Nanobody variants against an antibiotic biosynthesis monooxygenase

Target, an antibiotic biosynthesis monooxygenase from Actinomycetes: MSGEVRVLVHHHAEEPEEIRRAYHEVSSALAGVPGMLGNELLESVAGRPGFVVLSRWRDLRSFLAWEQGAEHRRSTAPLRPYQDRDLPVPYAIYQVSAAY

Starting nanobody binder: QVQLVESGGGSVQAGGSLRLSCAASGYIDSAYNMGWFRQAPGKEREGVAALRRLDGRTYYADSVKGRFTVSLDNAKNTVYLQMNSLKPEDTALYYCAARFNPGADPLDPDEYNYWGQGTQVTVSA

Co-folded model of the target and the binder:
């Protein structure tokens, strides 16, 4: 069925607009990444303040292949300063187990 | 919290071998990368070897490829650096490090959040 993967990375900044701007810059450069199905910027409305960048992948292999490449480092650089370094584990990777 | 403690440093003649160990504790099972870095006097800290915990993928600086091997013992939460064919140029303070973020260069020291105190390796001609 799926095997689709969701990668979540937490971000925060004193000036939230910096994250929004960085997100748009990064996402506009991600056209054509093999196996990427899309991505979203999620803004917290309750709980821990900040943002989550959620990317969707056809499978784990596609994400891992992209993550190890030099091109992703260049294209995601605008967001990297805003990764939430105050969280013990600022990322999560999930495989879709079921969907309706 | 994460703690990293290096051991195994020492003095060796060129051509010799050393094995560094990094004992990790705390919530280290969630780390994305673990790696080894070094700093020689008067030089900037540089990446030596790293691994991605999720699948065991390893990364090496060009200067150590074929001579150094990074590995992880999950049961002991211990990362090793096997250093063979050592050269005087490998003399440095060696640090173990961990980061919890995907999406960055695994050998870039600026991308790592947690660091050990370092262990000295001295290679004489």
């Amino acid at each position: 069925m799926s095997g689709e993967v969701r990668v979540l990375v937490h971000h925060h900044a004193e000036e939230p607009e910096e994250i929004r701007r960085a997100y748009h810059e990064v996402s506009s450069a991600l056209a054509g990444v093999p196996g990427m199905l899309g991505n979203e910027l999620l803004e917290s409305v309750a709980g821990r303040p900040g943002f989550v960048v959620l990317s969707r992948w056809r499978d784990l292999r596609s994400f891992l292949a992209w993550e190890q490449g030099a091109e992703h480092r260049r294209s995601t650089a605008p967001l990297r300063p805003y990764q939430d370094r105050d969280l013990p584990v600022p990322y999560a990777i999930y495989q879709v187990s079921a969907a309706y | 919290q994460v703690q990293l403690v290096e051991s195994g440093g020492g003095s060796v003649q060129a051509g010799g071998s050393l094995r560094l160990s990094c004992a990790a504790s705390g919530y280290i099972d969630s780390a994305y990368n673990m790696g080894w870095f070094r700093q020689a006097p008067g030089k900037e800290r540089e990446g030596v070897a790293a691994l991605r915990r999720l699948d065991g993928r390893t990364y090496y600086a060009d200067s150590v490829k074929g001579r150094f091997t990074v590995s992880l013992d999950n049961a002991k939460n211990t990362v090793y650096l096997q250093m063979n064919s050592l050269k005087p140029e490998d003399t440095a303070l060696y640090y173990c490090a961990a980061r919890f973020n995907p999406g960055a260069d695994p050998l870039d020291p600026d991308e790592y959040n947690y660091w050990g105190q370092g262990t000295q390796v001295t290679v004489s001609a």

The target site combines helical residues, including Phe63, Leu64, Glu67, Gln68, Arg73 and Arg80, with a loop running from Gln83 to Pro90 and a strand bearing Tyr91. All three binding loops of the nanobody, CDR1 to CDR3, touch it. Numbering is sequential along each chain and follows no antibody scheme. All structures and binding outcomes here are computed rather than measured.

Should the p.Tyr27His + p.Tyr32Ile + p.Arg99Tyr + p.Glu111Leu variant bind worse than the starting design?

Result: Yes, far worse by prediction. In the starting binder, Tyr27 rests on target Pro88, Tyr32 and Arg99 engage target Glu67, and Glu111 pairs with target Arg80 and Arg85. Losing complementary charges may hurt, but the variant cannot be placed reliably and no swap can be singled out.

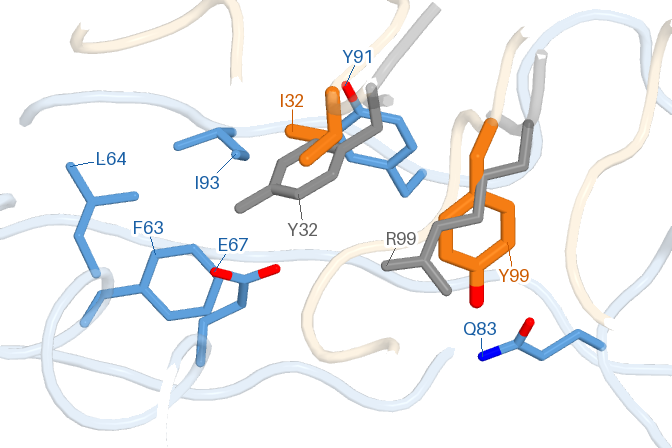
Binder swaps p.Tyr32Ile + p.Arg99Tyr near target Glu67 and Tyr91, with old side chains gray, new ones orange and target residues blue. In every panel, a dashed line is a polar contact in that particular model; the description keeps to bonds found in a majority of the models.

Does p.Asp55Thr + p.Gly103Arg + p.Asp105Asn strengthen, weaken or preserve binding?

Result: Weakens it greatly, by the computed estimate. Beforehand, binder Asp55 grazes target Leu64, Asp105 lies against target Arg73, and the Gly103 backbone hydrogen-bonds to target Glu67, His72 and Arg80. Arginine may fit poorly in that CDR3 position, though there is no dependable structure to confirm it.

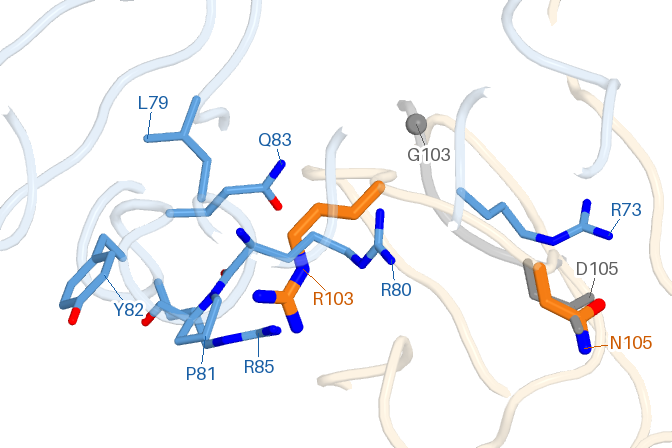
Swaps p.Gly103Arg + p.Asp105Asn, laid onto the earlier design's pose, near target Arg73 and Arg80.

How would you characterise the outcome of p.Phe100Asp?

Result: Impaired predicted binding. Binder Phe100, in CDR3, leans on target Pro90, whereas the variant's placement is uncertain. A charged carboxylate probably suits that nonpolar ring poorly.

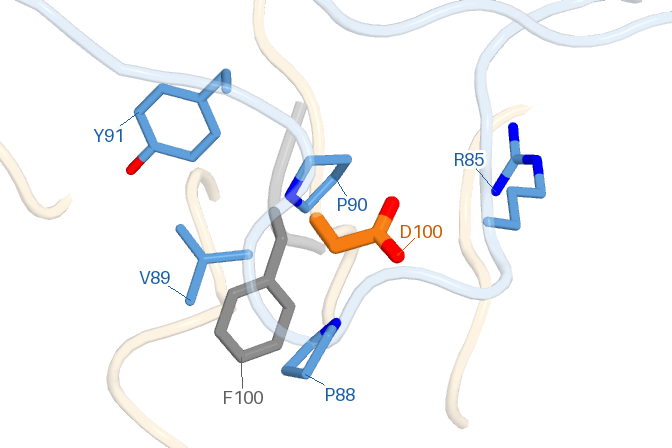
Swap p.Phe100Asp beside target Val89 and Pro90.

Is the p.Asn101Arg variant expected to keep, gain or lose binding?

Result: Likely to gain binding, and it becomes the running best. Like asparagine, binder Arg101 touches and hydrogen-bonds to target Gln83. It also approaches the like-charged target Arg85, and binder Glu111 loses its salt bridge to target Arg80, so the contacts do not explain the gain.

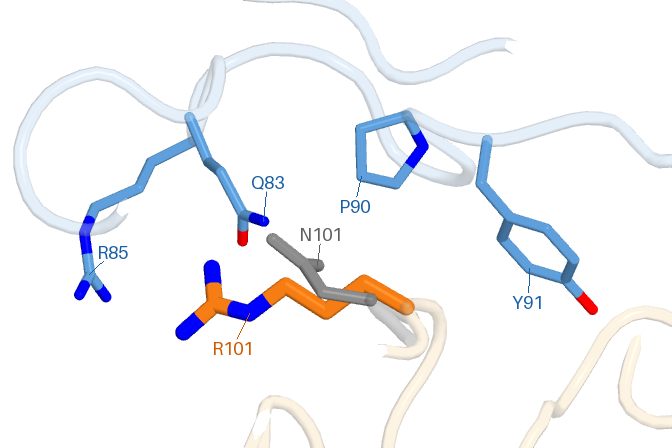
Swap p.Asn101Arg beside target Gln83 and Arg85.

What is the expected affinity change for p.Tyr32Trp?

Result: A predicted increase, and the swap is carried forward. This CDR1 residue keeps its hydrogen bond to target Glu67 and its contact with Tyr91, and now reaches target Phe63, Leu64 and Ile93. The larger ring seems to cover this hydrophobic patch better while still offering a hydrogen bond donor. Meanwhile, the bond to target Gln83 passes from binder Arg101 to the Pro102 backbone.

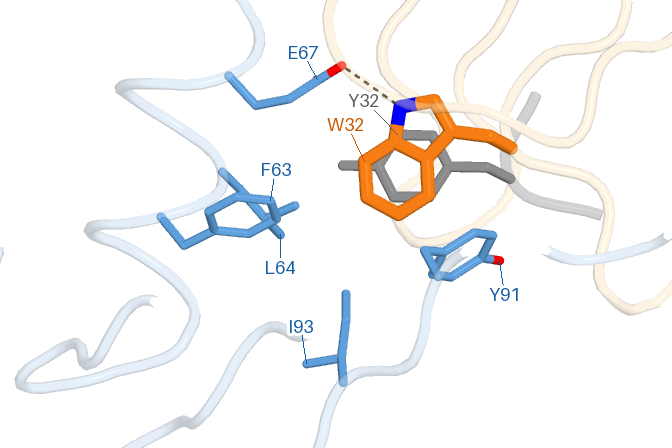
Swap p.Tyr32Trp among target Phe63, Glu67, Tyr91 and Ile93.

Should the p.Arg52Trp variant bind worse than the running best?

Result: Yes, it is predicted to bind far worse. Binder Arg52, in CDR2, forms a salt bridge with target Glu67 and hydrogen-bonds to Gln68 and the Leu64 backbone. Tryptophan offers a hydrogen bond to Glu67 and contact with Gln68, while CDR3 loses backbone bonds to target Arg80 and Gln83. In this setting, the polar losses apparently go uncompensated.

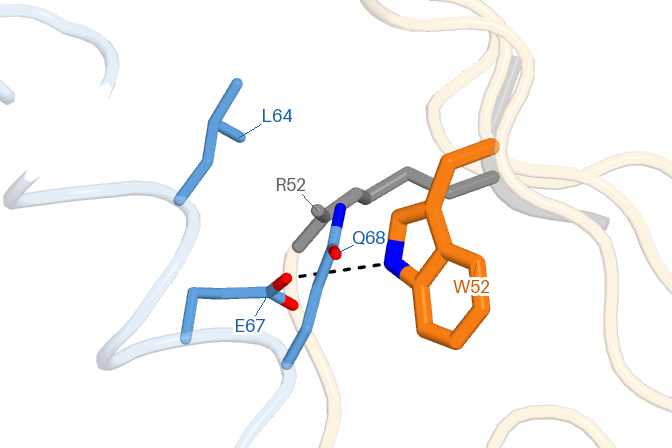
Swap p.Arg52Trp beside target Leu64, Glu67 and Gln68.

Does p.Arg52Tyr + p.Tyr59Glu + p.Gly103His + p.Ala104Gly strengthen, weaken or preserve binding?

Result: Strengthens it, as modelled, and all four swaps join the running best. Binder Tyr52 gives up arginine's polar bonds and rests on target Gln68, while Glu59 gains a salt bridge with target Arg73. Binder His103 sets a ring against target Phe63, Trp66, His72 and Arg80, where glycine has no side chain to offer. Binder Gly104 loses most of alanine's contact with Arg80. The new ring and charge pair may outweigh the losses, but neither is tested alone.

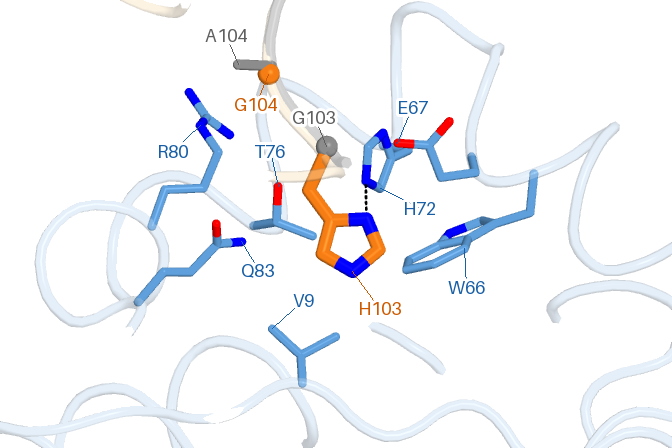
Swaps p.Gly103His + p.Ala104Gly near target Trp66, His72 and Arg80.

How would you characterise the outcome of p.Ser30Ala + p.Tyr52Trp + p.His103Tyr?

Result: Improved predicted binding, giving a new running best. Binder Ala30 keeps serine's contacts with target Val89 and Tyr91, and Trp52 adds a hydrogen bond to target Glu67. Binder Tyr103 sheds some of histidine's hydrogen bonds but reaches target Val9, perhaps filling the pocket better. Credit cannot be divided, although the return of Trp52 suggests that its effect depends on the surrounding residues.

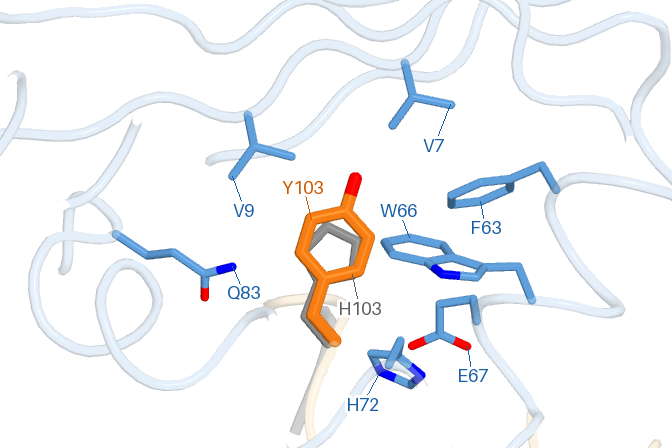
Swap p.His103Tyr among target Val9, Phe63 and Trp66.

Is the p.Phe100Leu variant expected to keep, gain or lose binding?

Result: Likely to keep it, and the running best stands. In this design, either binder residue only brushes the target from Pro88 to Tyr91, so exchanging nonpolar side chains probably matters little.

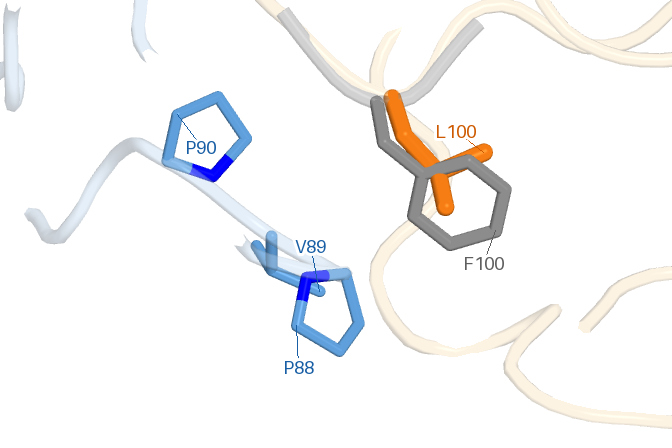
Swap p.Phe100Leu beside target Pro88, Val89 and Pro90.

What is the expected affinity change for p.Gly104Ile?

Result: A predicted decrease. The backbone of binder Gly104 now hydrogen-bonds to target His72 and Arg73. Isoleucine trades those bonds for contact with target Arg80, which binder Tyr103 loses. The branched side chain plausibly pushes CDR3 out of position.

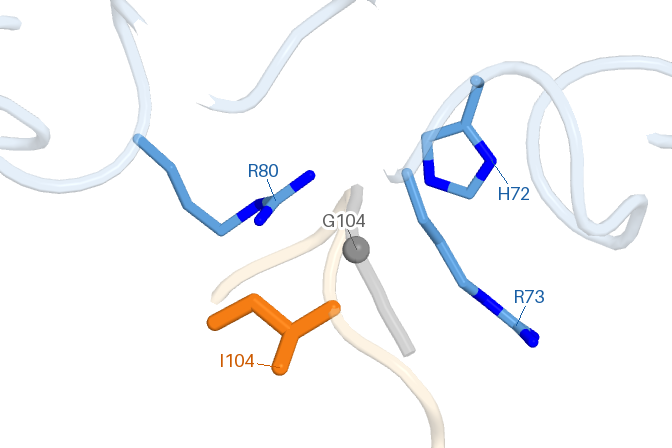
Swap p.Gly104Ile near target His72, Arg73 and Arg80.

Should the p.Pro106Trp variant bind worse than the running best?

Result: Yes, much worse by prediction. Binder Pro106 sits against target Arg73. Tryptophan instead hydrogen-bonds to target Glu67, while binder Trp52 loses its own bond there. Replacing a compact, rigid residue with a bulky one may disturb both CDR3 and its neighbours.

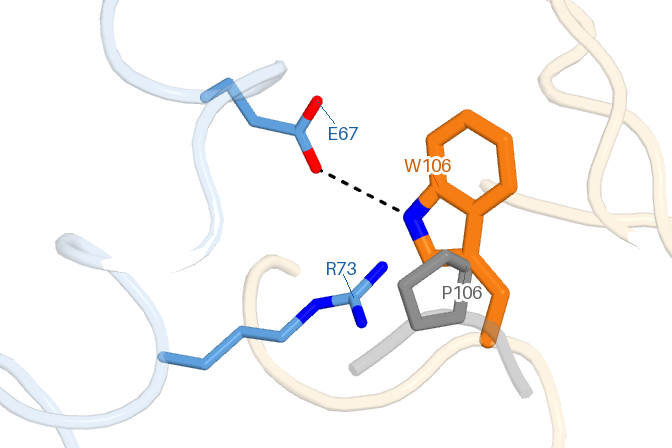
Swap p.Pro106Trp near target Glu67 and Arg73.

Does p.Trp52Gly + p.Glu59Tyr + p.Arg101Glu strengthen, weaken or preserve binding?

Result: Weakens it sharply, by the computed estimate. Binder Gly52 loses tryptophan's hold on target Glu67 and Gln68, and Tyr59 forfeits the salt bridge with target Arg73. Binder Glu101 does pair with target Arg85, but that attraction appears insufficient to offset the other changes.

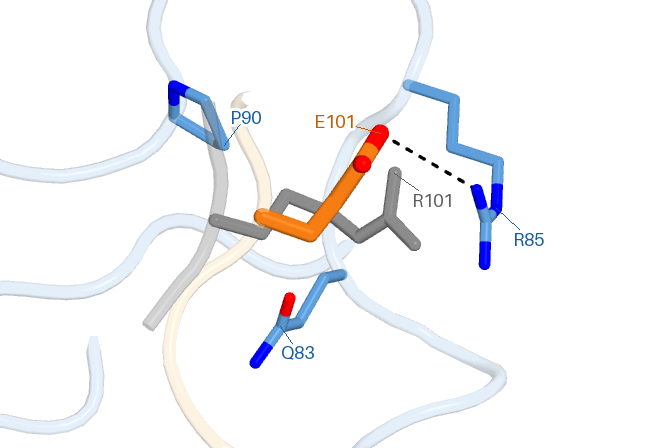
Swap p.Arg101Glu beside target Gln83 and Arg85.

How would you characterise the outcome of p.Leu54Thr?

Result: Essentially unchanged predicted binding, so the swap is not kept. Binder Leu54, in CDR2, rests on target Leu64, which the smaller threonine only skims. That hydrophobic contact seems to contribute little.

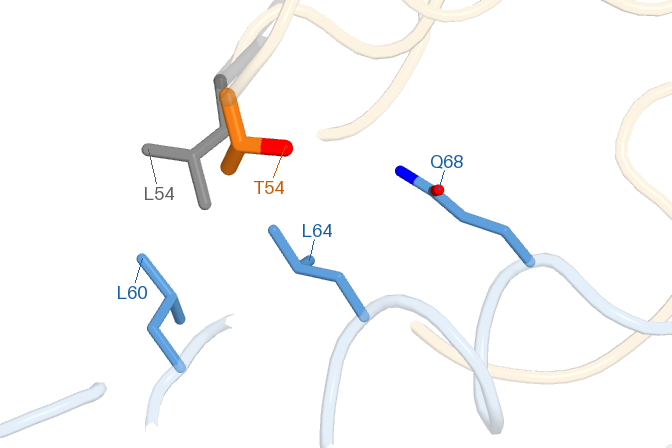
Swap p.Leu54Thr near target Leu60, Leu64 and Gln68.

Is the p.Gly104Arg variant expected to keep, gain or lose binding?

Result: Likely to lose binding. Binder Arg104 hydrogen-bonds to target Gln83 and the Arg80 backbone, but loses glycine's bonds to target His72 and Arg73 and brings positive charge near Arg80 and Arg85. Since isoleucine also does worse, bulk is the likelier shared problem, with repulsion a possible extra cost.

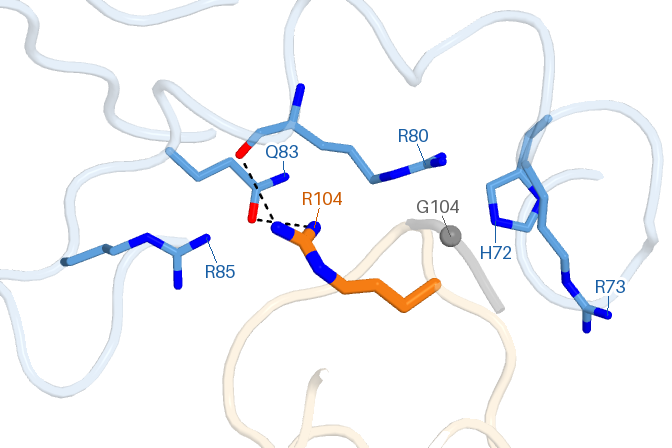
Swap p.Gly104Arg near target Arg80, Gln83 and Arg85.

What is the expected affinity change for p.Trp32Tyr + p.Arg57Lys + p.Glu59Tyr?

Result: A large predicted decrease. Binder Lys57 touches target Gln68 as arginine does, but Tyr32 no longer reaches target Phe63, Leu64 or Ile93, and Tyr59 lacks the salt bridge to target Arg73. This fits the earlier advantage of Trp32, though each swap's share is unknown.

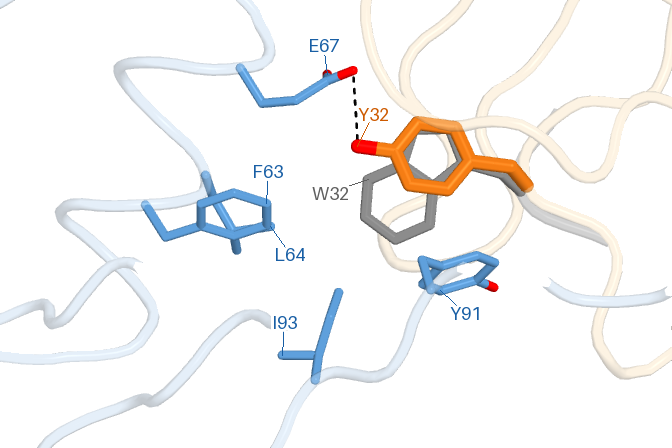
Swap p.Trp32Tyr among target Phe63, Leu64, Glu67 and Ile93.

Should the p.Arg101Tyr variant bind worse than the running best?

Result: No, predicted binding is about the same, and Arg101 stays. Binder Tyr101 still lies against target Gln83 and Pro90, but hydrogen-bonds to Arg85 instead of Gln83. Binder Arg99 also regains its salt bridge with target Glu67. Positive charge at position 101 therefore seems dispensable.

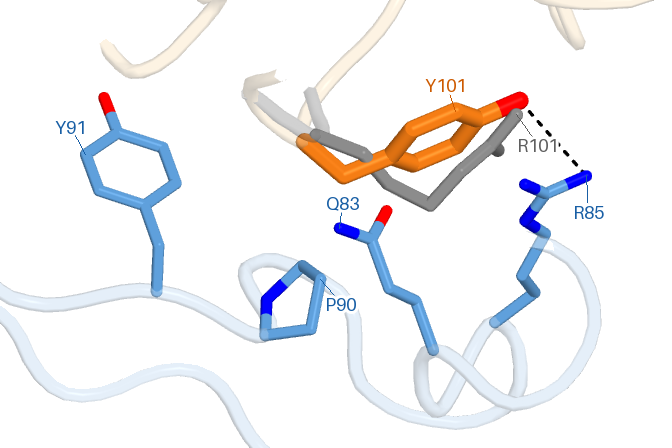
Swap p.Arg101Tyr beside target Gln83, Arg85 and Pro90.

Does p.Tyr103Lys strengthen, weaken or preserve binding?

Result: Weakens it greatly, as modelled. Binder Tyr103 nestles among target Val9, Phe63, Trp66, Glu67 and Arg80, while the lysine variant has no trustworthy placement. A flexible, positive chain is probably a poor substitute for a ring in this partly aromatic pocket.

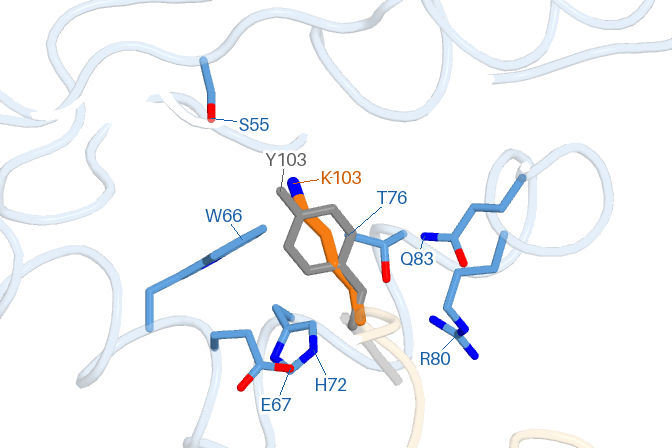
Swap p.Tyr103Lys, laid onto the earlier design's pose, near target Trp66, Glu67 and Arg80.

The overall best design carries p.Ser30Ala + p.Tyr32Trp + p.Arg52Trp + p.Tyr59Glu + p.Asn101Arg + p.Gly103Tyr + p.Ala104Gly. It is predicted to bind far better than the start, and its interface is modelled with confidence.

Final binder: QVQLVESGGGSVQAGGSLRLSCAASGYIDAAWNMGWFRQAPGKEREGVAALWRLDGRTEYADSVKGRFTVSLDNAKNTVYLQMNSLKPEDTALYYCAARFRPYGDPLDPDEYNYWGQGTQVTVSA

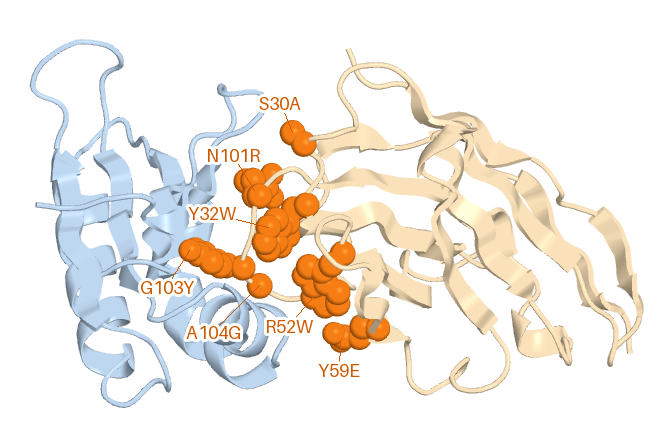
The final complex, with the target pale blue, the binder pale orange and side chains that differ from the start as orange spheres.

The predictions favor a binder anchored by aromatic rings: tryptophan at position 32, covering the target's hydrophobic patch while bonding to Glu67, and tyrosine at 103, in the pocket lined by target Val9, Phe63 and Trp66. They also favor glycine at binder position 104 and proline at 106, both close to target Arg73, and arginine or tyrosine at 101 against target Gln83. Binder Glu59, paired with target Arg73, and binder Trp52 have support only in combination with other swaps.

Leucine at binder position 100 and threonine at 54 are tolerated. The predictions argue against aspartate at 100, lysine at 103, bulky side chains at 104 or 106, and giving up the polar contacts of binder Arg52 without compensating changes.